Changing the loops of a nanobody against an AbiEii/AbiGii family toxin

A helical phenylalanine near the N-terminus, with charged side chains nearby, was the most distinctive residue of this site on a bacterial nucleotidyl transferase of the AbiEii/AbiGii toxin family. The binder was a 122-residue nanobody. Every structure and outcome here was computed, and none was measured.

Target sequence: MQSQKEVSFFKLIRELNRAKVRYLIIGRRAVILYGGPVLTVDIDLWIHPEDKRRVLSLLLDRLGLEISHPPDTKKPIISGFSGSRKFDLFFQRSVKNIENEKIEFEDCYKNSILKEDPREDISFRIPSIDDLIRLKKIRKPNVKDEQDIAYLLKAKRLFGKPKTR

Starting nanobody: QVQLQESGGGSVQAGGSLTLSCAASGYDFSDYTMGWFRQAPGKENEGVAAISTRGRSTTYADSVKGRFTISRDNAKDTVYLRMNSLKPEDTAIYYCASGDFPSLLPGYYQYWGQGTQVTVSS

The predicted pose of the binder on its target:
């Protein structure tokens, strides 16, 4: 009962940054961070598989949060819980999309950007626009995925560089 | 359990002022952005003002700029909306909300108060 801690998105990301965890914010929240006019409360993180135990220990011990499986689990997809909020944590070294592309964490991380928000004094690590589009195709895109992809293609043409909020 | 409770609503004549308060509990308030929203009868929920976790950045709807001020006191776990030069069209139920981004879009907010009525008569 008292283990039901509430930790904000900002606190979670600050702790990951402090611990130098290799992570990527994925899903619709990454689209928001590129300035997309989309709505989500979901938090999806792709984390380097070799950082898995360290992240799970950080969530349990430092942040006092619950996780869906024991920290020594072999499962590559785990949930964390903060109050009523659920975080999805992906620890796969690679995934395949519906176009049979193999998408490696290491490649996405190498191409990733650090999006800074000076108003909140925080930074977020997100995939490149190209890699985020490839990740949106892990399943057949729904209407929301197609809208997100259309926005990302527009953002890529307009900016050329990952700079805007 | 996260709770947001608004207070300070009421009736006032056009041109008057009110200050709304929203007391937060059950979480670390200083780690969340806060927003004020309003809903008039028959109208859509409208973002009014939003404030960053440390209060360094604020955003306002065009309809309230220059008249309304959002502020927060993280030592008291409270967010405020000072409303000056009130107009009849400001009549609505006002909600505070807690979320991850200082936005006027309600979808960025996961915790909501019950609302407080503001009525501005001509």
């Amino acid at each position: 009962m008292q283990s039901q801690k509430e930790v904000s998105f900002f606190k979670l990301i600050r702790e990951l940054n402090r611990a130098k965890v290799r992570y990527l914010i994925i899903g619709r929240r990454a689209v928001i961070l590129y300035g997309g006019p989309v709505l989500t409360v979901d938090i999806d993180l792709w984390i380097h598989p070799e950082d898995k135990r360290r992240v799970l220990s950080l969530l349990l011990d430092r942040l006092g949060l619950e996780i869906s499986h024991p920290p020594d689990t072999k499962k590559p997809i785990i949930s964390g819980f903060s109050g009523s909020r659920k975080f999805d944590l992906f620890f796969q070294r690679s995934v395949k999309n519906i176009e049979n592309e193999k998408i490696e964490f290491e490649d996405c991380y190498k191409n990733s950007i650090l999006k800074e928000d000076p108003r909140e004094d925080i930074s977020f690590r997100i995939p490149s626009i190209d890699d985020l589009i490839r990740l949106k195709k892990i399943r057949k895109p729904n209407v929301k995925d197609e809208q997100d992809i259309a926005y990302l293609l527009k953002a890529k043409r307009l900016f050329g560089k990952p700079k805007t909020r | 359990q996260v709770q947001l409770q608004e207070s300070g609503g009421g009736s006032v004549q056009a041109g008057g002022s009110l200050t709304l308060s929203c007391a937060a509990s059950g979480y670390d308030f200083s780690d969340y952005t806060m927003g004020w929203f309003r809903q008039a009868p028959g109208k859509e929920n409208e973002g009014v003002a939003a404030i960053s976790t440390r209060g360094r950045s604020t955003t306002y709807a065009d309809s309230v700029k220059g008249r309304f001020t959002i502020s927060r006191d993280n030592a008291k776990d409270t967010v405020y909306l000072r409303m000056n030069s009130l107009k009849p069209e400001d009549t609505a139920i006002y909600y505070c909300a807690s979320g991850d981004f200082p936005s006027l879009l309600p979808g960025y907010y996961q915790y909501w108060g019950q609302g407080t009525q503001v009525t501005v008569s001509s």

Numbering runs sequentially along each chain, without an antibody scheme. Every change was made in the binder, on the best design so far, called the incumbent.

Trial 1 made D31N/L105F/Y108H in CDR1 and CDR3. The starting design had no reliable pose, so its contacts were unknown. The changes left the predicted stability of the complex about the same and were not kept. This variant could be placed, though. Its Asn31 lay against target Lys11 and hydrogen-bonded to Arg14 and, through its backbone, Ser8. Binder Phe105 rested on target Pro37, while His108 met target Ile32 and hydrogen-bonded to the Val38 backbone. Plausible contacts alone did not mean an improvement.

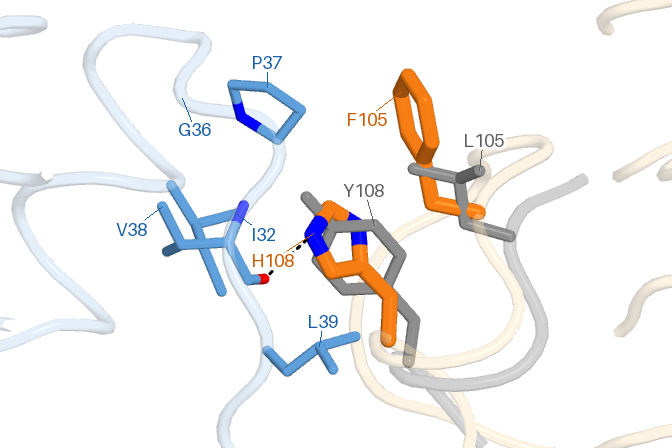
Y108H and L105F near target Ile32, Pro37 and Val38, with old side chains gray, new ones orange and target residues blue. Here and below, any dashes link polar atoms that lie close in one sampled model; some don't hold up in repeat predictions, and the text doesn't count them.

Trial 2 made Y32F/Y109W, removing a hydroxyl in CDR1 and enlarging a ring in CDR3. The binder was predicted to hold on about as tightly as the incumbent, which stayed. Neither new ring could be placed reliably.

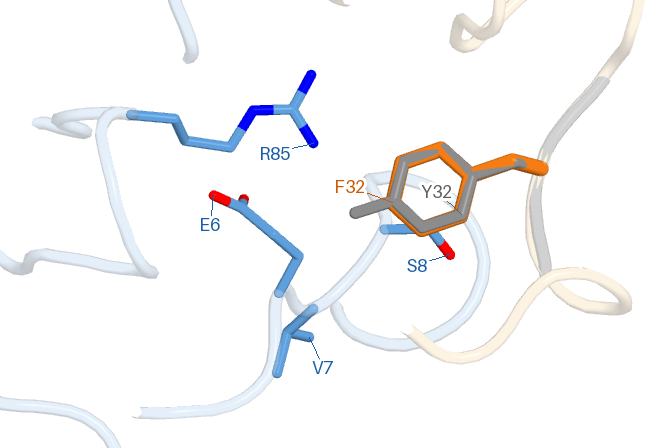
Y32F beside target Glu6, Ser8 and Arg85.

Trial 3 built Y27K/D31S from the incumbent, making CDR1 more positive. It was the weaker binder in the prediction. Without a dependable pose, the lost ring and the altered charge were both possible causes.

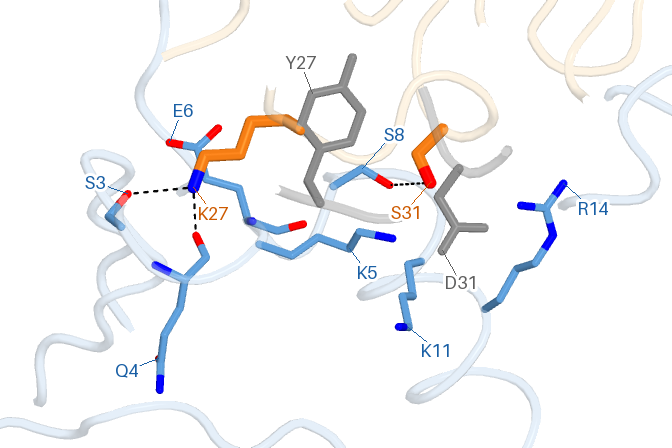
Y27K and D31S near target Lys5, Glu6, Ser8 and Lys11.

Trial 4 tried F101L in CDR3. This form was computed to grip less tightly. Its pose was unresolved, but leucine is also hydrophobic, so the ring's size or flatness may have mattered.

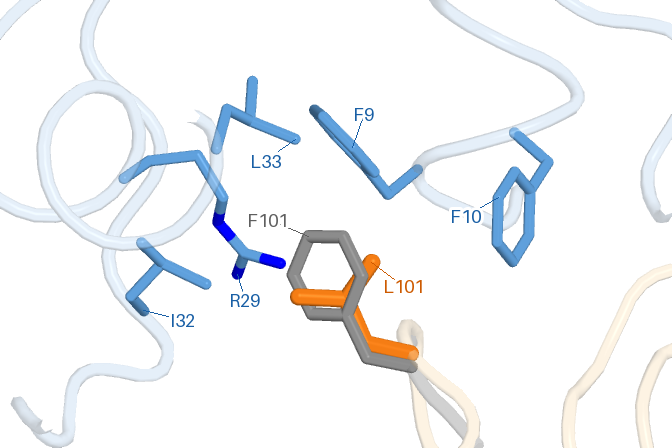
F101L near target Phe9, Arg29 and Ile32.

Trial 5, Y108D, exchanged a CDR3 aromatic for a short acid. It destabilized the modelled complex. No trustworthy pose emerged, though reduced reach or the cost of burying a charge could explain the loss.

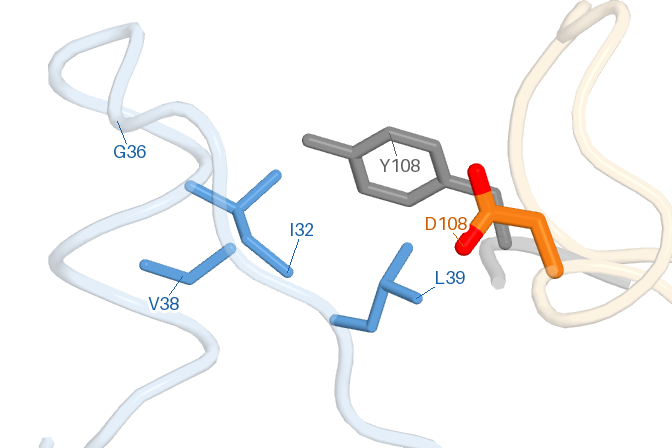
Y108D beside target Ile32, Gly36 and Val38.

Trial 6 combined D31S/Y32L/Y111W across CDR1 and CDR3. Afterward, the binder was expected to hold on more loosely than the incumbent. There were no reliable contacts to say why.

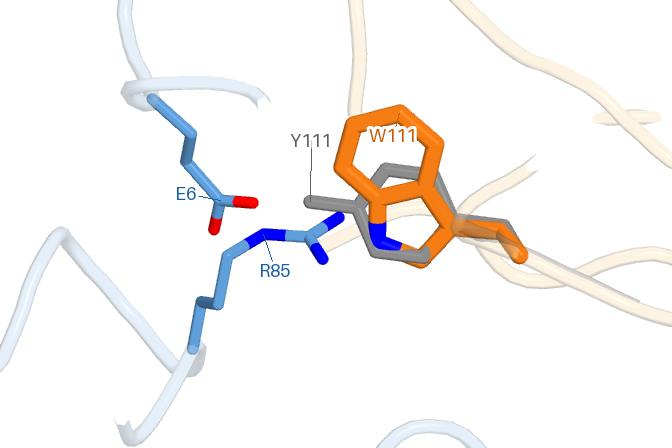
Y111W near target Glu6 and Arg85, with the old binder laid onto the new pose.

Trial 7 made T33Y/S52N/D100S, one change in each CDR. This variant was predicted to be the weaker binder. Its placement was uncertain, and the added bulk could not be separated from the removed acid.

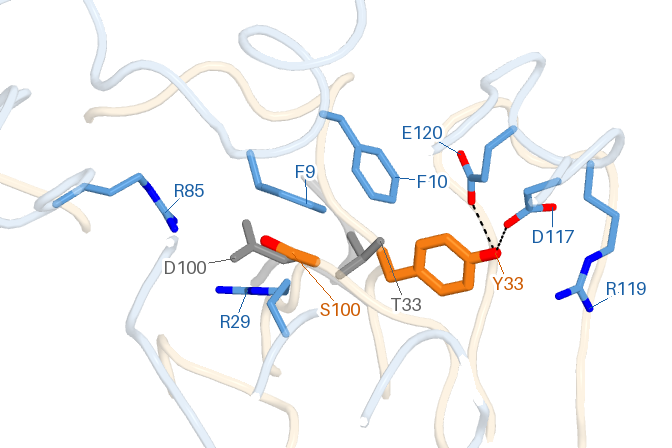
D100S and T33Y near target Phe10, Arg29, Arg85 and Glu120.

Trial 8 made R54Y/L105F/G107A, removing a CDR2 charge and enlarging two CDR3 residues. Its computed grip was looser, again with no settled pose to explain it.

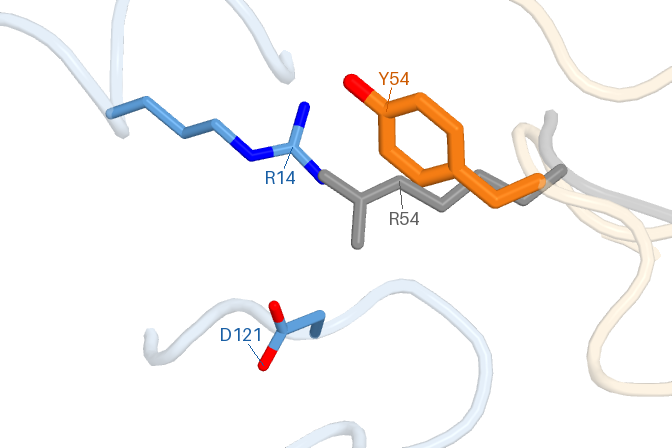
R54Y beside target Arg14 and Asp121.

Trial 9, D28T/D100E, removed one acid and lengthened another. It destabilized the predicted complex. The binder could not be placed, and either change might have been responsible.

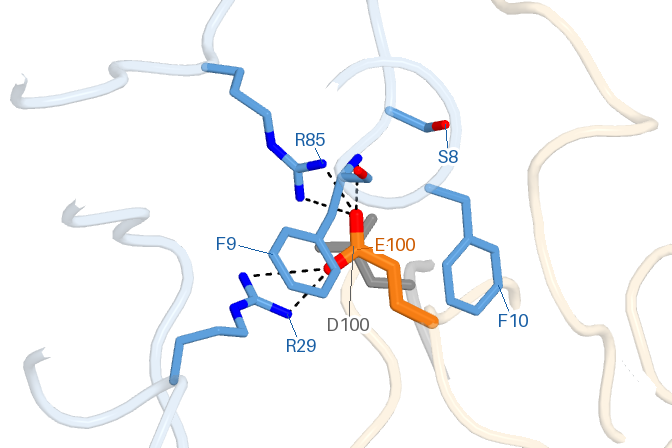
D100E near target Phe9, Arg29 and Arg85.

Trial 10 made G26Q/P102F, still on the starting design. The binder was predicted to hold on more tightly and became the incumbent. It now had a credible pose, with Phe102 against target Arg119 and Gln26 making no consistent contact. An aromatic ring can lie along arginine's flat guanidinium group, which may have helped, but replacing glycine and proline can also reshape loops, and neither change was tested alone.

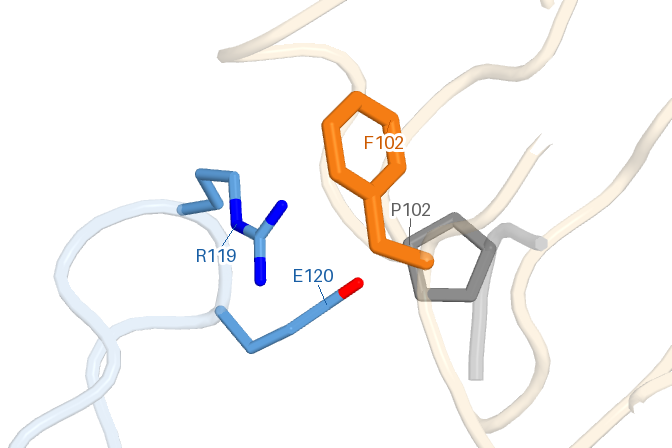
P102F beside target Arg119 and Glu120.

Trial 11 made T53S/S57H/D100E. Binder Thr53 had touched target Phe10 and hydrogen-bonded to Glu120, and binder Ser57 had rested on target Arg119. Binder Asp100 had met target Phe9 and formed salt bridges with Arg29 and Arg85. The variant was modelled as the weaker binder, and its pose became unreliable. Serine lacks threonine's methyl, histidine needs more room, and glutamate might overshoot the arginine pair. D100E had now featured in two losses, though never alone.

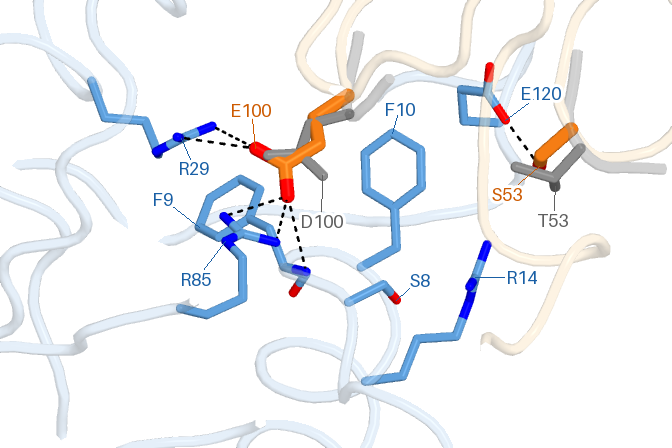
D100E and T53S near target Phe10, Arg29, Arg85 and Glu120.

Trial 12 made Y32F/Y108Q/Y109W. Binder Tyr32 had hydrogen-bonded to target Glu6 and touched Ser8. Binder Tyr108 had lain on target Ile32 and Leu39 and bonded to the Gly36 backbone, while Tyr109 had no lasting contact. This form was predicted to grip far more tightly and became the incumbent.

Binder Phe32 sat against target Glu6 and Ser8, Gln108 kept target Ile32 while bonding to the Val38 backbone, and Trp109 only grazed target Val41. Elsewhere, binder Tyr27 reached target Glu6, Thr33 reached target Phe10, and Asp31 gained a backbone hydrogen bond to target Ser8. Binder Phe101 left target Phe9, and Tyr111 lost its bond to target Ser84, so the interface seems to have resettled. Y32F/Y109W had been neutral earlier, which hints at Gln108, but that was on a different background.

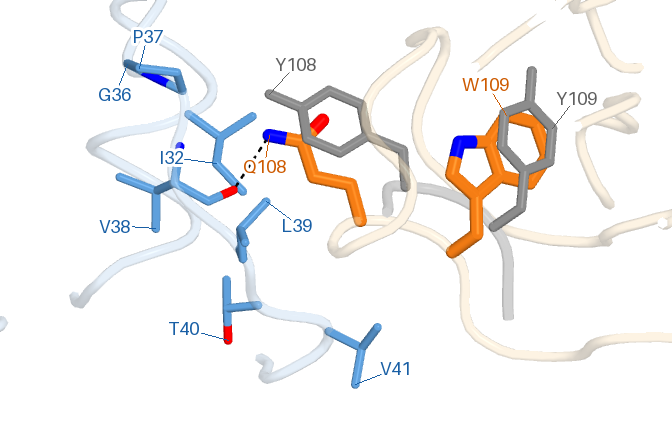
Y108Q and Y109W near target Ile32, Val38 and Val41.

Trial 13 made G99H/L105P. Binder Gly99 had no regular partner, and Leu105 had only brushed target Pro37 and Leu39. The changes greatly destabilized the computed complex, leaving no reliable pose. Such light contacts hardly explain the loss. Crowding at position 99, or proline's backbone restriction, may have distorted CDR3.

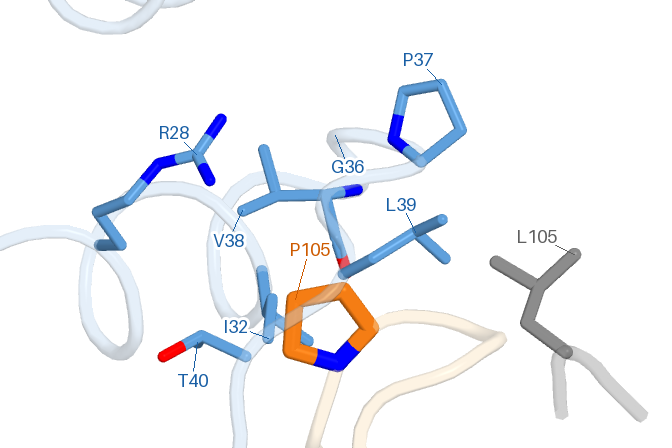
L105P near target Pro37 and Leu39, with the variant laid onto the earlier design's pose.

Trial 14 tried Q108I, replacing the glutamine that touched target Ile32 and bonded to the Val38 backbone. The binder was expected to hold on more loosely than the incumbent. Ile108 merely skimmed target Ile32 and the loop from Val38 to Val41. That loop's backbone probably favors a hydrogen-bond donor with enough reach, which tyrosine, histidine and glutamine offer and isoleucine and aspartate do not.

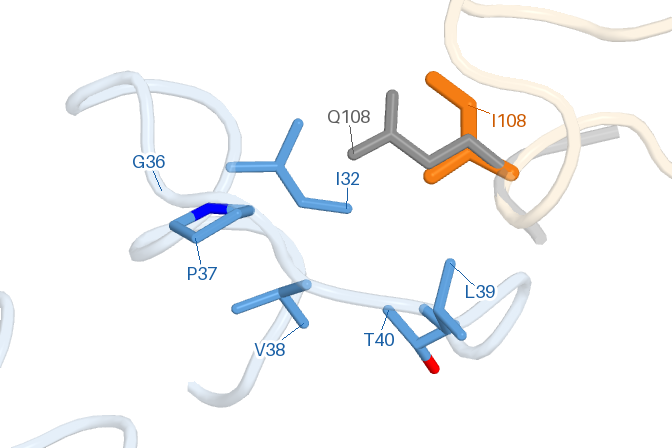
Q108I beside target Ile32, Val38, Leu39 and Thr40.

Trial 15 built F32H/G99S/Y111K. Binder Phe32 had lain against target Glu6 and Ser8, Tyr111 had touched and hydrogen-bonded to that same glutamate, and Gly99 had no stable contact. The variant was by far the weaker binder in the prediction and could not be placed. Lysine might seem a natural partner for glutamate, but the rings around target Glu6 may have mattered more. Alternatively, position 99 may need glycine, since both variants replacing it fared very poorly.

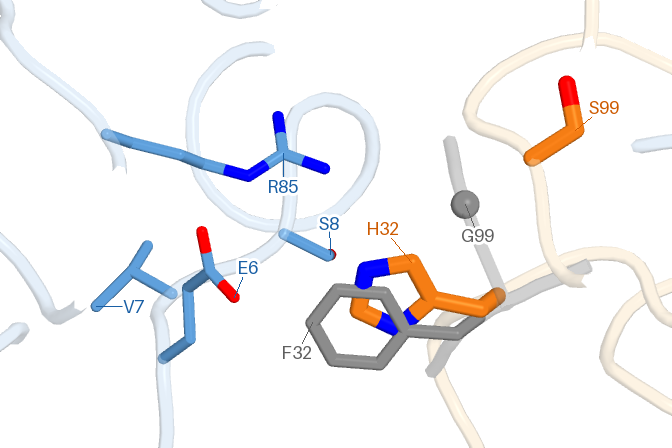
F32H and G99S near target Glu6, Ser8 and Arg85.

Trial 16 tried T33I in CDR1, where threonine had rested on target Phe10. This form was computed to grip more tightly and was kept. Ile33 met the same ring. Binder Asp28 gained a salt bridge to target Lys5, while Asp100 lost its contact with target Phe10 and its bond to the Phe9 backbone. Isoleucine keeps threonine's branched shape but replaces the hydroxyl with hydrocarbon, which probably suits a phenyl ring. The tyrosine tried here earlier, among other changes, may have been too large.

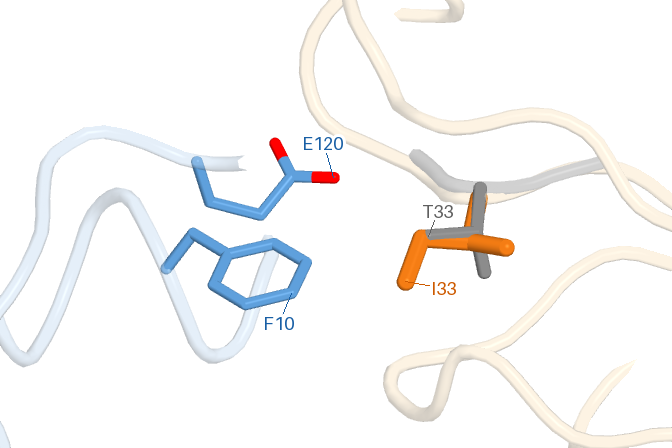
T33I beside target Phe10 and Glu120.

That design was the best overall, carrying G26Q/Y32F/T33I/P102F/Y108Q/Y109W. Its predicted binding was far better than the start's, although the modelled interface was only moderately certain.

Final nanobody: QVQLQESGGGSVQAGGSLTLSCAASQYDFSDFIMGWFRQAPGKENEGVAAISTRGRSTTYADSVKGRFTISRDNAKDTVYLRMNSLKPEDTAIYYCASGDFFSLLPGQWQYWGQGTQVTVSS

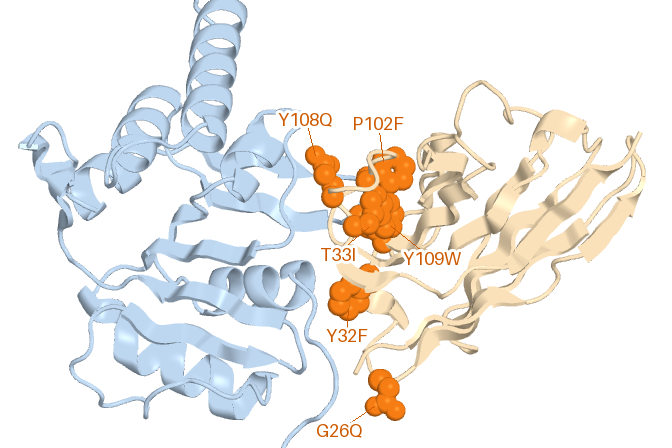
The final complex, with the target pale blue, the binder pale orange and side chains that differ from the start as orange spheres.

The predictions favored a binder with a branched hydrophobic residue at 33, beside Thr53, to cover target Phe10, and a neutral hydrogen-bond donor at 108 for the backbone around target Val38. They favored aromatic rings at 101, against target Arg29 and Ile32, and at 102, against target Arg119, with those at 27, 32 and 111 surrounding target Glu6. Only positions 33, 101 and 108 were tested by single changes, so the rest is more tentative.

Around these, the best model paired opposite charges: binder Asp100 with target Arg29 and Arg85, binder Asp28 with target Lys5 and Lys11, and binder Arg54 and Arg56 with target Asp121. The predictions argued against leucine at 101 and aspartate or isoleucine at 108. Less directly, they also disfavored disturbing the salt bridges, replacing Gly99, putting proline at 105, or trading the rings around target Glu6 for lysine.